Fitting a minibinder to a DUF4174 domain

A surface that mixes greasy and charged side chains poses a double problem: a binder must cover the hydrocarbon without stranding charges away from water or a partner. Here that surface belongs to a DUF4174 domain-containing protein from Mariniflexile. All structures and outcomes below are computed, not measured, and may be mistaken.

The target sequence is: MCYLKTLLFFLFFFNINTIIAQDMDAHKWKNRVLLVLSDDDNNLIFKNQINEFKAHEKELKDRKLIVYQISKEGYAIGLNQVSNWQKTTKTYKIYKKDKKSSFEIILIGLDGGEKLRQSDFITSEALFRVIDVMPMRRSELKNK

The starting binder, 64 residues long, is: MSEYEIKIALRDLELFKLYEKYEKKIIELALNGNDEKAEELMEEMLKEWEEIVKKYGIEAPYFD

Predicted complex (target, then binder):
């Protein structure tokens, strides 16, 4: 009977997932989160996506967006040329779901819920249309 | 489990079903530039959201 081994496995997996969920929970009700995932740093779609967001950095900030750049080898926060990548394989494995695509982008709302996931480039304009329909965004604009 | 905790769990189940009914469609409409229709569906969702919250009498944060 391997009940104890099964229980220990379950407790181990629960703790790992809880730690990673706590990192995203720190953004809950403070920031919307963009996860930009690629299979490597030299992915062309990934580079184009980051450059698209750099061109709209003020508008991203106005919408409380924090960008995570995520590869198989680690992640970094922000849009700037990254000198401080956090080395980990865990973040990519947790969030990347389309195994056939080299690229994914994920929008996480203020409530911590996944709002958008796609394997194609997104313009800032299209992203902003999605955010701007949300009740909390509309409330932010009214209270100015 | 207290009566209060049971009410919260039941409210959250109804809110989850409401989000599944509307959210993907609203986001798809907005993504594709159909802003007026996305707004119409969001208003429908908000009305139902308010009814669910009122039904249980326990405030919930807005969704986003």
């Amino acid at each position: 009977m391997c009940y104890l081994k099964t229980l220990l496995f379950f407790l181990f997996f629960f703790n790992i997932n809880t730690i990673i969920a706590q990192d995203m929970d720190a953004h809950k009700w403070k920031n919307r989160v963009l996860l930009v995932l690629s299979d490597d740093d030299n992915n062309l779609i990934f580079k184009n996506q980051i450059n698209e967001f750099k061109a709209h950095e003020k508008e991203l900030k106005d919408r409380k967006l924090i960008v995570y750049q995520i590869s198989k080898e680690g992640y970094a926060i922000g849009l700037n040329q990254v000198s401080n990548w956090q080395k980990t394989t865990k973040t990519y494995k947790i969030y990347k779901k389309d195994k056939k695509s080299s690229f994914e982008i994920i929008l996480i709302g203020l409530d911590g819920g996944e709002k958008l996931r796609q394997s194609d480039f997104i313009t800032s304009e299209a992203l902003f249309r999605v955010i701007d329909v949300m009740p909390m965004r509309r409330s932010e604009l009214k209270n100015k | 489990m207290s009566e209060y905790e049971i009410k919260i769990a039941l409210r959250d189940l109804e809110l989850f079903k409401l989000y599944e009914k509307y959210e993907k469609k609203i986001i798809e409409l907005a993504l594709n530039g159909n802003d007026e229709k996305a707004e119409e569906l969001m208003e429908e969702m908000l009305k139902e959201w308010e009814e669910i919250v009122k039904k249980y009498g326990i405030e919930a944060p807005y969704f986003d």

The binder meets the target with two helices and a tail loop. Every swap is in the binder, and each variant is compared with the reference, the best design so far.

What happens with glutamine in place of both Ile27, in helix 1, and Glu39, in helix 2? The variant ranks far worse. Ile27 lies against the target's Lys115, Val130 and Met134, whereas glutamine keeps only Lys115, adding a hydrogen bond to its backbone. Gln39 still touches the target's Arg138 but forms no salt bridge. Lost hydrophobic cover is a plausible cost, though the swaps are not separated.

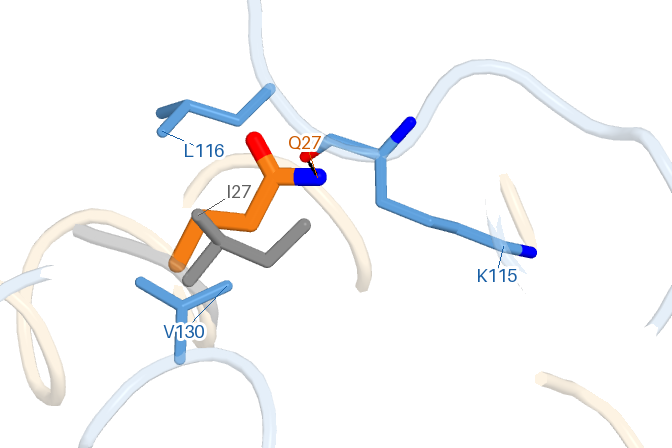
Glutamine (orange) in place of Ile27 (gray), with the old binder overlaid on the new pose and target Lys115, Leu116 and Val130 in blue. Each close-up shows one of several predicted models, with close polar atoms joined by dashes; the text goes by what most predictions agree on, which may be fewer bonds.

How does the binder fare with glutamine in place of Glu23, in helix 1, and lysine in place of Pro61, in the tail? The pair is predicted to improve binding and joins the reference. Position 23 gives up its salt bridge to the target's Lys115, which now hydrogen-bonds to binder Tyr19. Lys61, like the proline, rests on the target's Trp29. Neither swap can claim the gain alone.

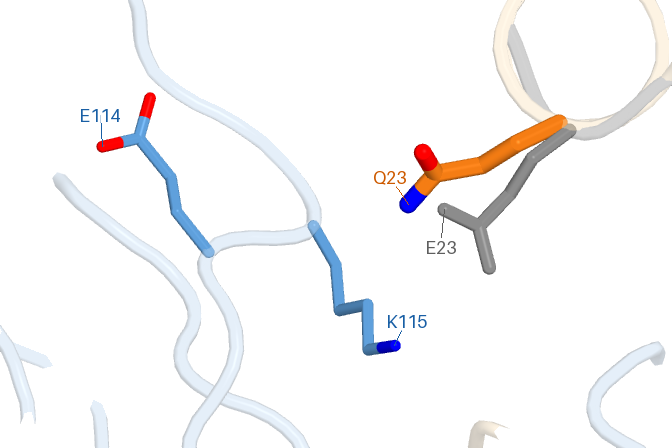
Glutamine in place of Glu23 near target Glu114 and Lys115, with the old binder overlaid.

What about glutamine in place of Ala30, in helix 1, with proline in place of the terminal Asp64? This is predicted to be very damaging, and no reliable pose emerges. Ala30 sits against the target's Arg129 and Val130, where a longer side chain may not fit. Asp64 forms a salt bridge to the target's Arg32 and backbone hydrogen bonds with Leu110 and Asp111, and proline lacks both its charge and its backbone NH.

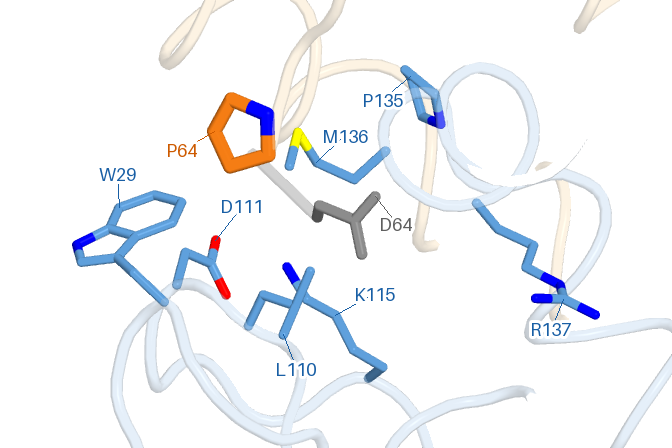
Proline in place of Asp64, with target residues including Leu110, Asp111 and Met136.

What follows from aspartate in place of Ile27 and lysine in place of Met42, in helix 2? The variant ranks much worse, with its placement uncertain. Both original side chains cover hydrophobic surface, Met42 at the target's Val133 and Pro135, so burying either new charge is probably costly.

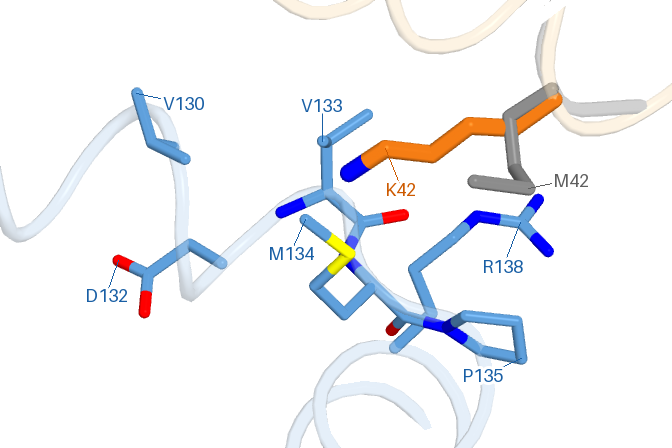
Lysine in place of Met42, overlaid on the earlier pose near target Val133, Met134 and Pro135.

What does glycine in place of Glu39 do? It is predicted to be tolerated, and the reference stays. The salt bridge to the target's Arg138 disappears, while binder Met42 gains contact with the target's Met134. That bridge seems to contribute little here.

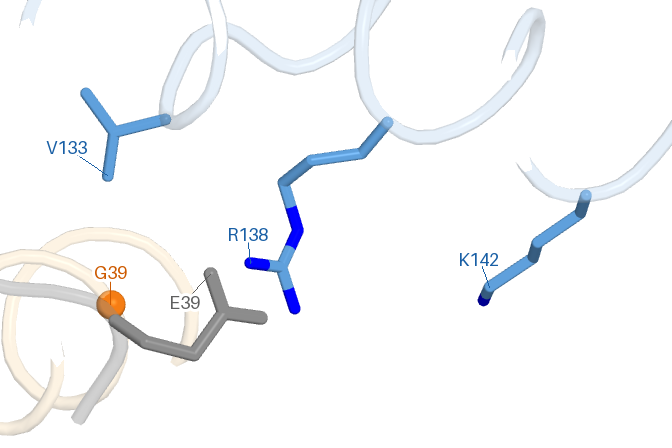
Glycine in place of Glu39, near target Val133 and Arg138.

How do phenylalanine in place of Tyr19, in helix 1, and alanine in place of Asp64 compare? Together they are predicted to impair binding severely. Without a hydroxyl, Phe19 loses the hydrogen bond to the target's Lys115. Ala64 retains contact with the target's Asp111 and Met134 but loses the Arg32 salt bridge and most of its hydrogen bonds. Either polar loss could matter.

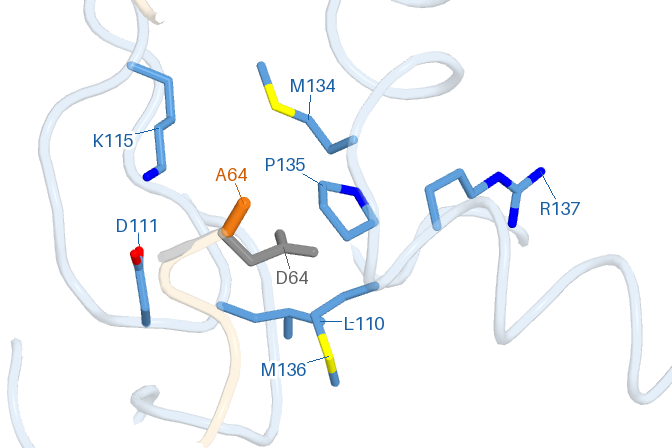
Alanine in place of Asp64, with target residues including Leu110, Asp111 and Met134.

What comes of lysine in place of Ala9, in helix 1, and leucine in place of Ala38, in helix 2? The variant ranks better and becomes the reference. Lys9 reaches the target's Phe14, and Leu38 lies against its Arg129 and Val133, where alanine only grazed Val133. Both longer side chains plausibly add hydrocarbon contact. The pose also shifts: binder Tyr19 now hydrogen-bonds to the backbone of the target's Lys115, and binder Gln23 to its Glu114.

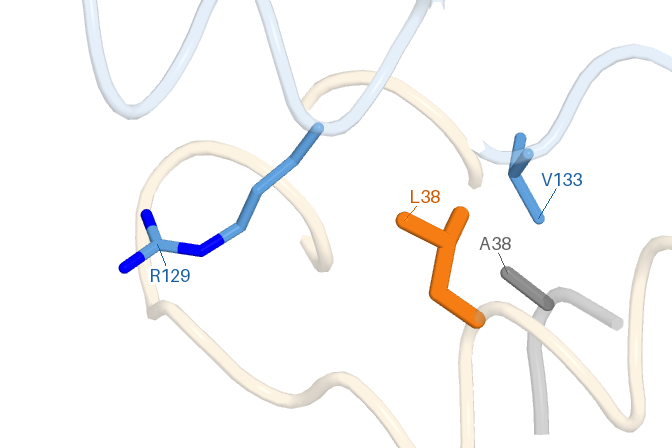
Leucine in place of Ala38, beside target Arg129 and Val133.

What if methionine stands in place of Ile27 and isoleucine in place of Phe63, in the tail? Predicted binding is greatly impaired, and the pose is unreliable. In the reference, Ile27 now touches the target's Leu116, and Phe63 its Met134 and Pro135. Both replacements are hydrophobic, so shape may matter at one position or both.

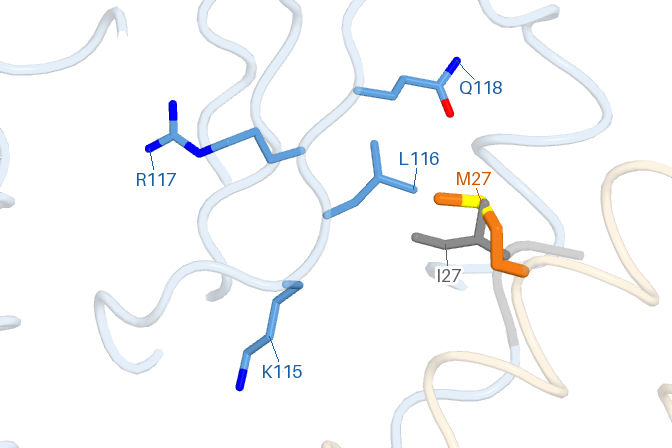
Methionine in place of Ile27, near target Lys115, Leu116, Arg117 and Gln118.

How does tyrosine in place of Lys9 rank? Far worse. Tyrosine fails to hold the target's Phe14, and binder Tyr19 and Gln23 lose their hydrogen bonds to the target. The flexible lysine may help seat helix 1 in a way that a rigid ring cannot.

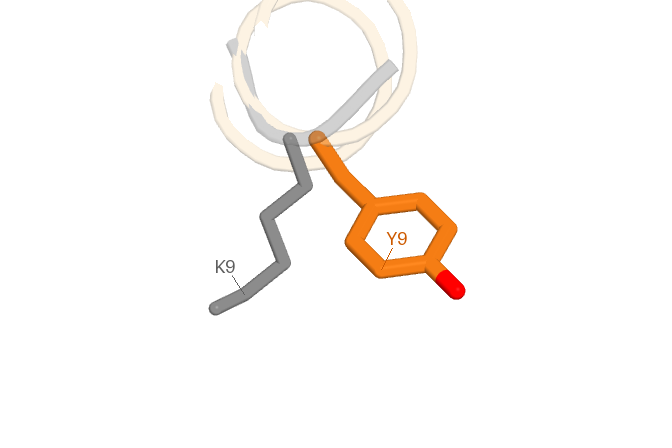
Tyrosine in place of Lys9, with the old binder overlaid and no target residue close enough to draw.

What is the effect of proline in place of Phe63? It is predicted to be advantageous and is carried forward. Pro63 gives up the target's Met134, keeps Pro135 and gains a backbone hydrogen bond with Met136, while binder Met42 picks up Met134 and Pro135. Proline may hold the tail in a suitable shape, even though binder Asp64 now approaches the target's like-charged Glu140.

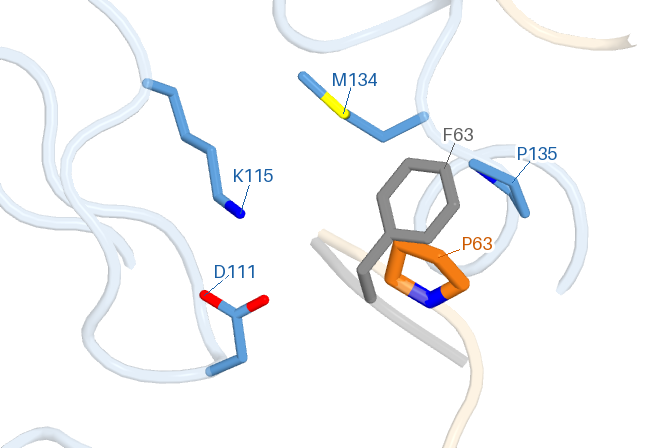
Proline in place of Phe63, with target Asp111, Lys115, Met134 and Pro135.

What about arginine in place of Ile27 with tryptophan in place of Leu38? The variant ranks much worse. Arg27 leaves the target's Leu116 and hydrogen-bonds to the Lys115 backbone, bringing two positive charges together. Trp38 trades the target's Arg129 for Arg138. The pose shifts, pulling binder Phe16 off the target's Asp111 and Gly113. Repulsion, bulk or both could be responsible.

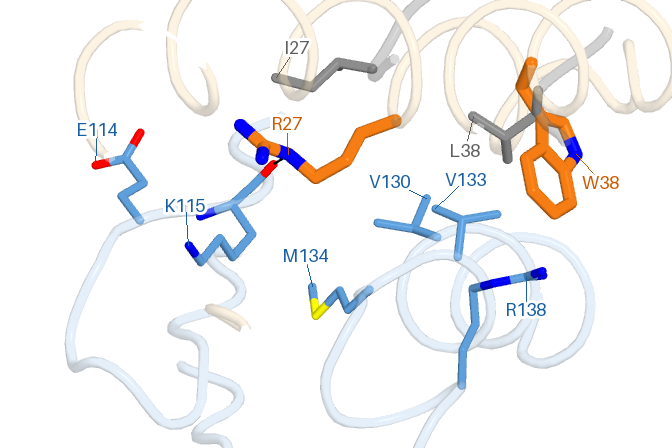
Arginine in place of Ile27 and tryptophan in place of Leu38, with the old binder overlaid, near target Lys115, Val130, Val133 and Arg138.

What does phenylalanine in place of Tyr4, early in helix 1, do? It is predicted to be highly damaging. Neither residue touches the target consistently, so the contacts do not explain this.

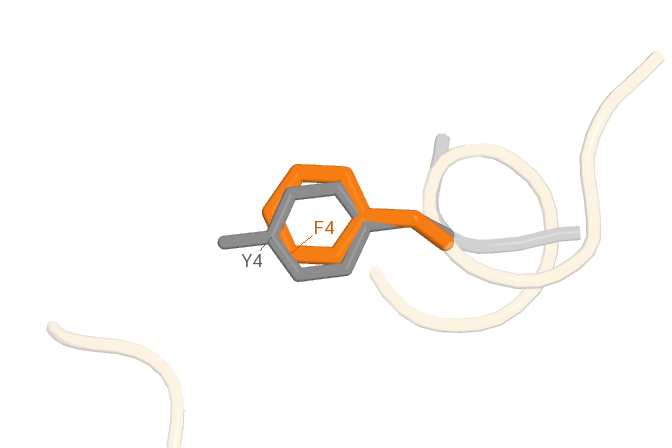
Phenylalanine in place of Tyr4, with the old binder overlaid and no target residue close enough to draw.

How does helix 2 take aspartate in place of Glu39 and lysine in place of Glu43? The pair ranks far worse and yields no dependable pose. Glu39 pairs with the target's Arg138, while Glu43 has no lasting target contact. Since glycine was tolerated at 39 earlier, a lost bridge is an unconvincing explanation. Added positive charge near that arginine might contribute.

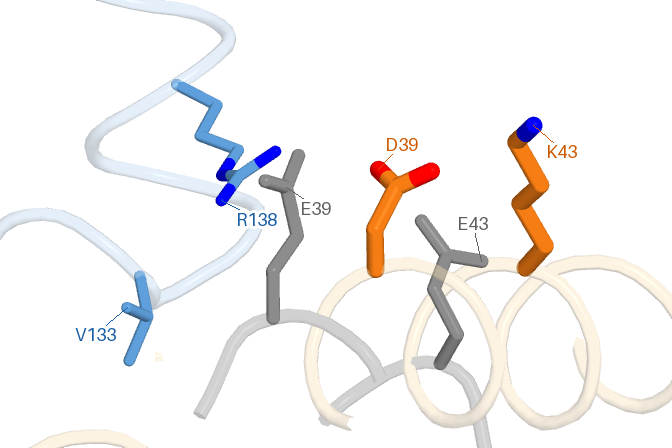
Aspartate in place of Glu39 and lysine in place of Glu43, with target Val133 and Arg138.

What happens with lysine in place of Ile8, in helix 1? Predicted binding is sharply impaired. Neither side chain holds the target, yet the pose shifts, breaking the contacts of binder Phe16 and the hydrogen bond of Tyr19. The effect is presumably indirect, perhaps through the binder's own packing.

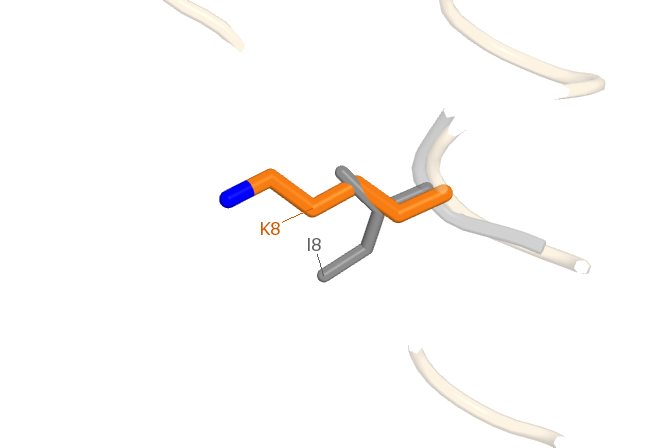
Lysine in place of Ile8, with the old binder overlaid and no target residue close enough to draw.

And alanine in place of Leu29, also in helix 1? It ranks about the same, leaving the reference unchanged. Neither residue engages the target. Binder Gln23 gains contacts with the target's Leu116 and Arg117 while Pro63 loses its hydrogen bond, changes that may offset each other.

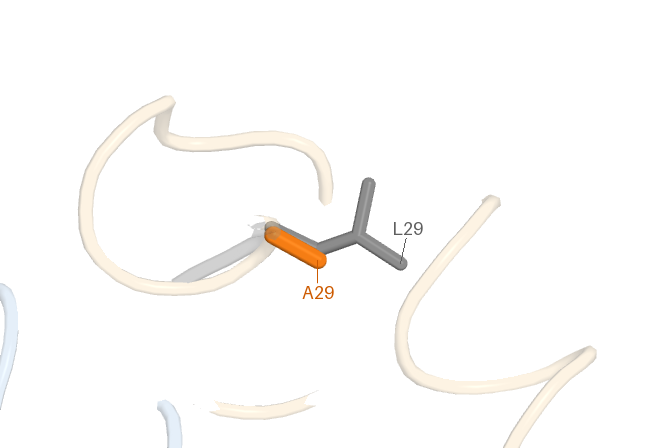
Alanine in place of Leu29, with no target residue close enough to draw.

What results from combining phenylalanine in place of Tyr4 with lysine in place of Glu43? The variant ranks far worse, without a trustworthy pose. Neither original residue makes lasting target contact. Phe4 was predicted to be very damaging alone, so the role of Lys43 remains unresolved.

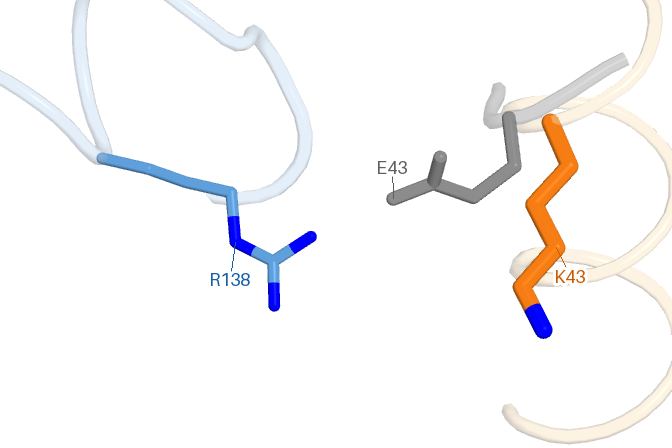
Lysine in place of Glu43, overlaid on the earlier pose near target Arg138.

What does glutamate in place of Gln23, restoring the starting residue, do? It is predicted to impair binding heavily, and the pose becomes uncertain. Gln23 hydrogen-bonds to the target's Glu114, which a carboxylate would probably repel. Glutamate paired with the target's Lys115 in the starting design, but apparently does not suit the shifted pose.

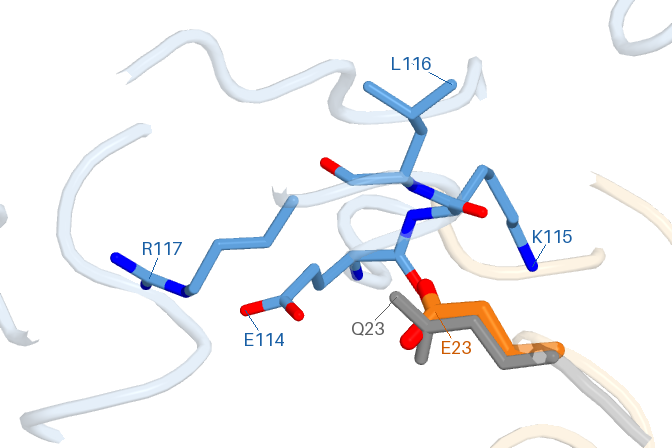
Glutamate in place of Gln23, overlaid on the earlier pose near target Glu114, Lys115, Leu116 and Arg117.

The best design carries Lys9, Gln23, Leu38, Lys61 and Pro63. It ranks far better than the start, and its interface is predicted with confidence.

Its sequence is: MSEYEIKIKLRDLELFKLYEKYQKKIIELALNGNDEKLEELMEEMLKEWEEIVKKYGIEAKYPD

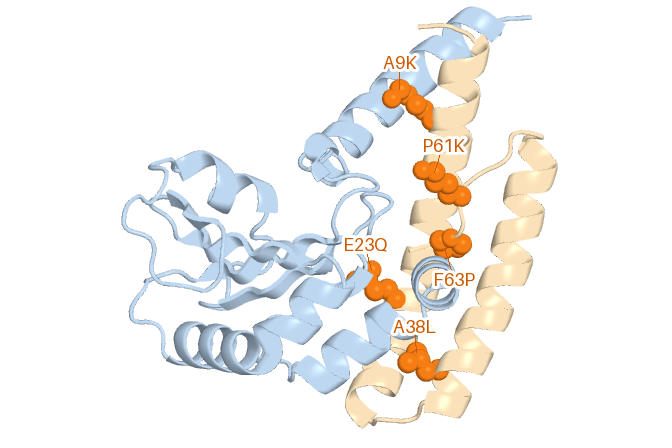
The final complex, with the target pale blue, the binder pale orange and side chains that differ from the start as orange spheres.

The predictions favor a hydrophobic core on the binder's face: Ile27 against the target's Leu116, and Leu38 and Met42 over its Val133, with Met42 reaching Met134 and Pro135. Around it they favor binder Lys9 at the target's Phe14, Tyr19 at the Lys115 backbone and a neutral Gln23 beside Glu114. In the tail, they favor Pro63 by the target's Pro135 and Met136, and an acidic Asp64 facing Arg32. The salt bridge from binder Glu39 appears optional.

They argue against charge in the core, other residues at 27, and loss of Asp64, although that evidence comes from paired swaps. Single swaps warn against tyrosine at 9 and glutamate at 23 in this pose, and against phenylalanine at 4 and lysine at 8, even though those two positions make no lasting contact with the target.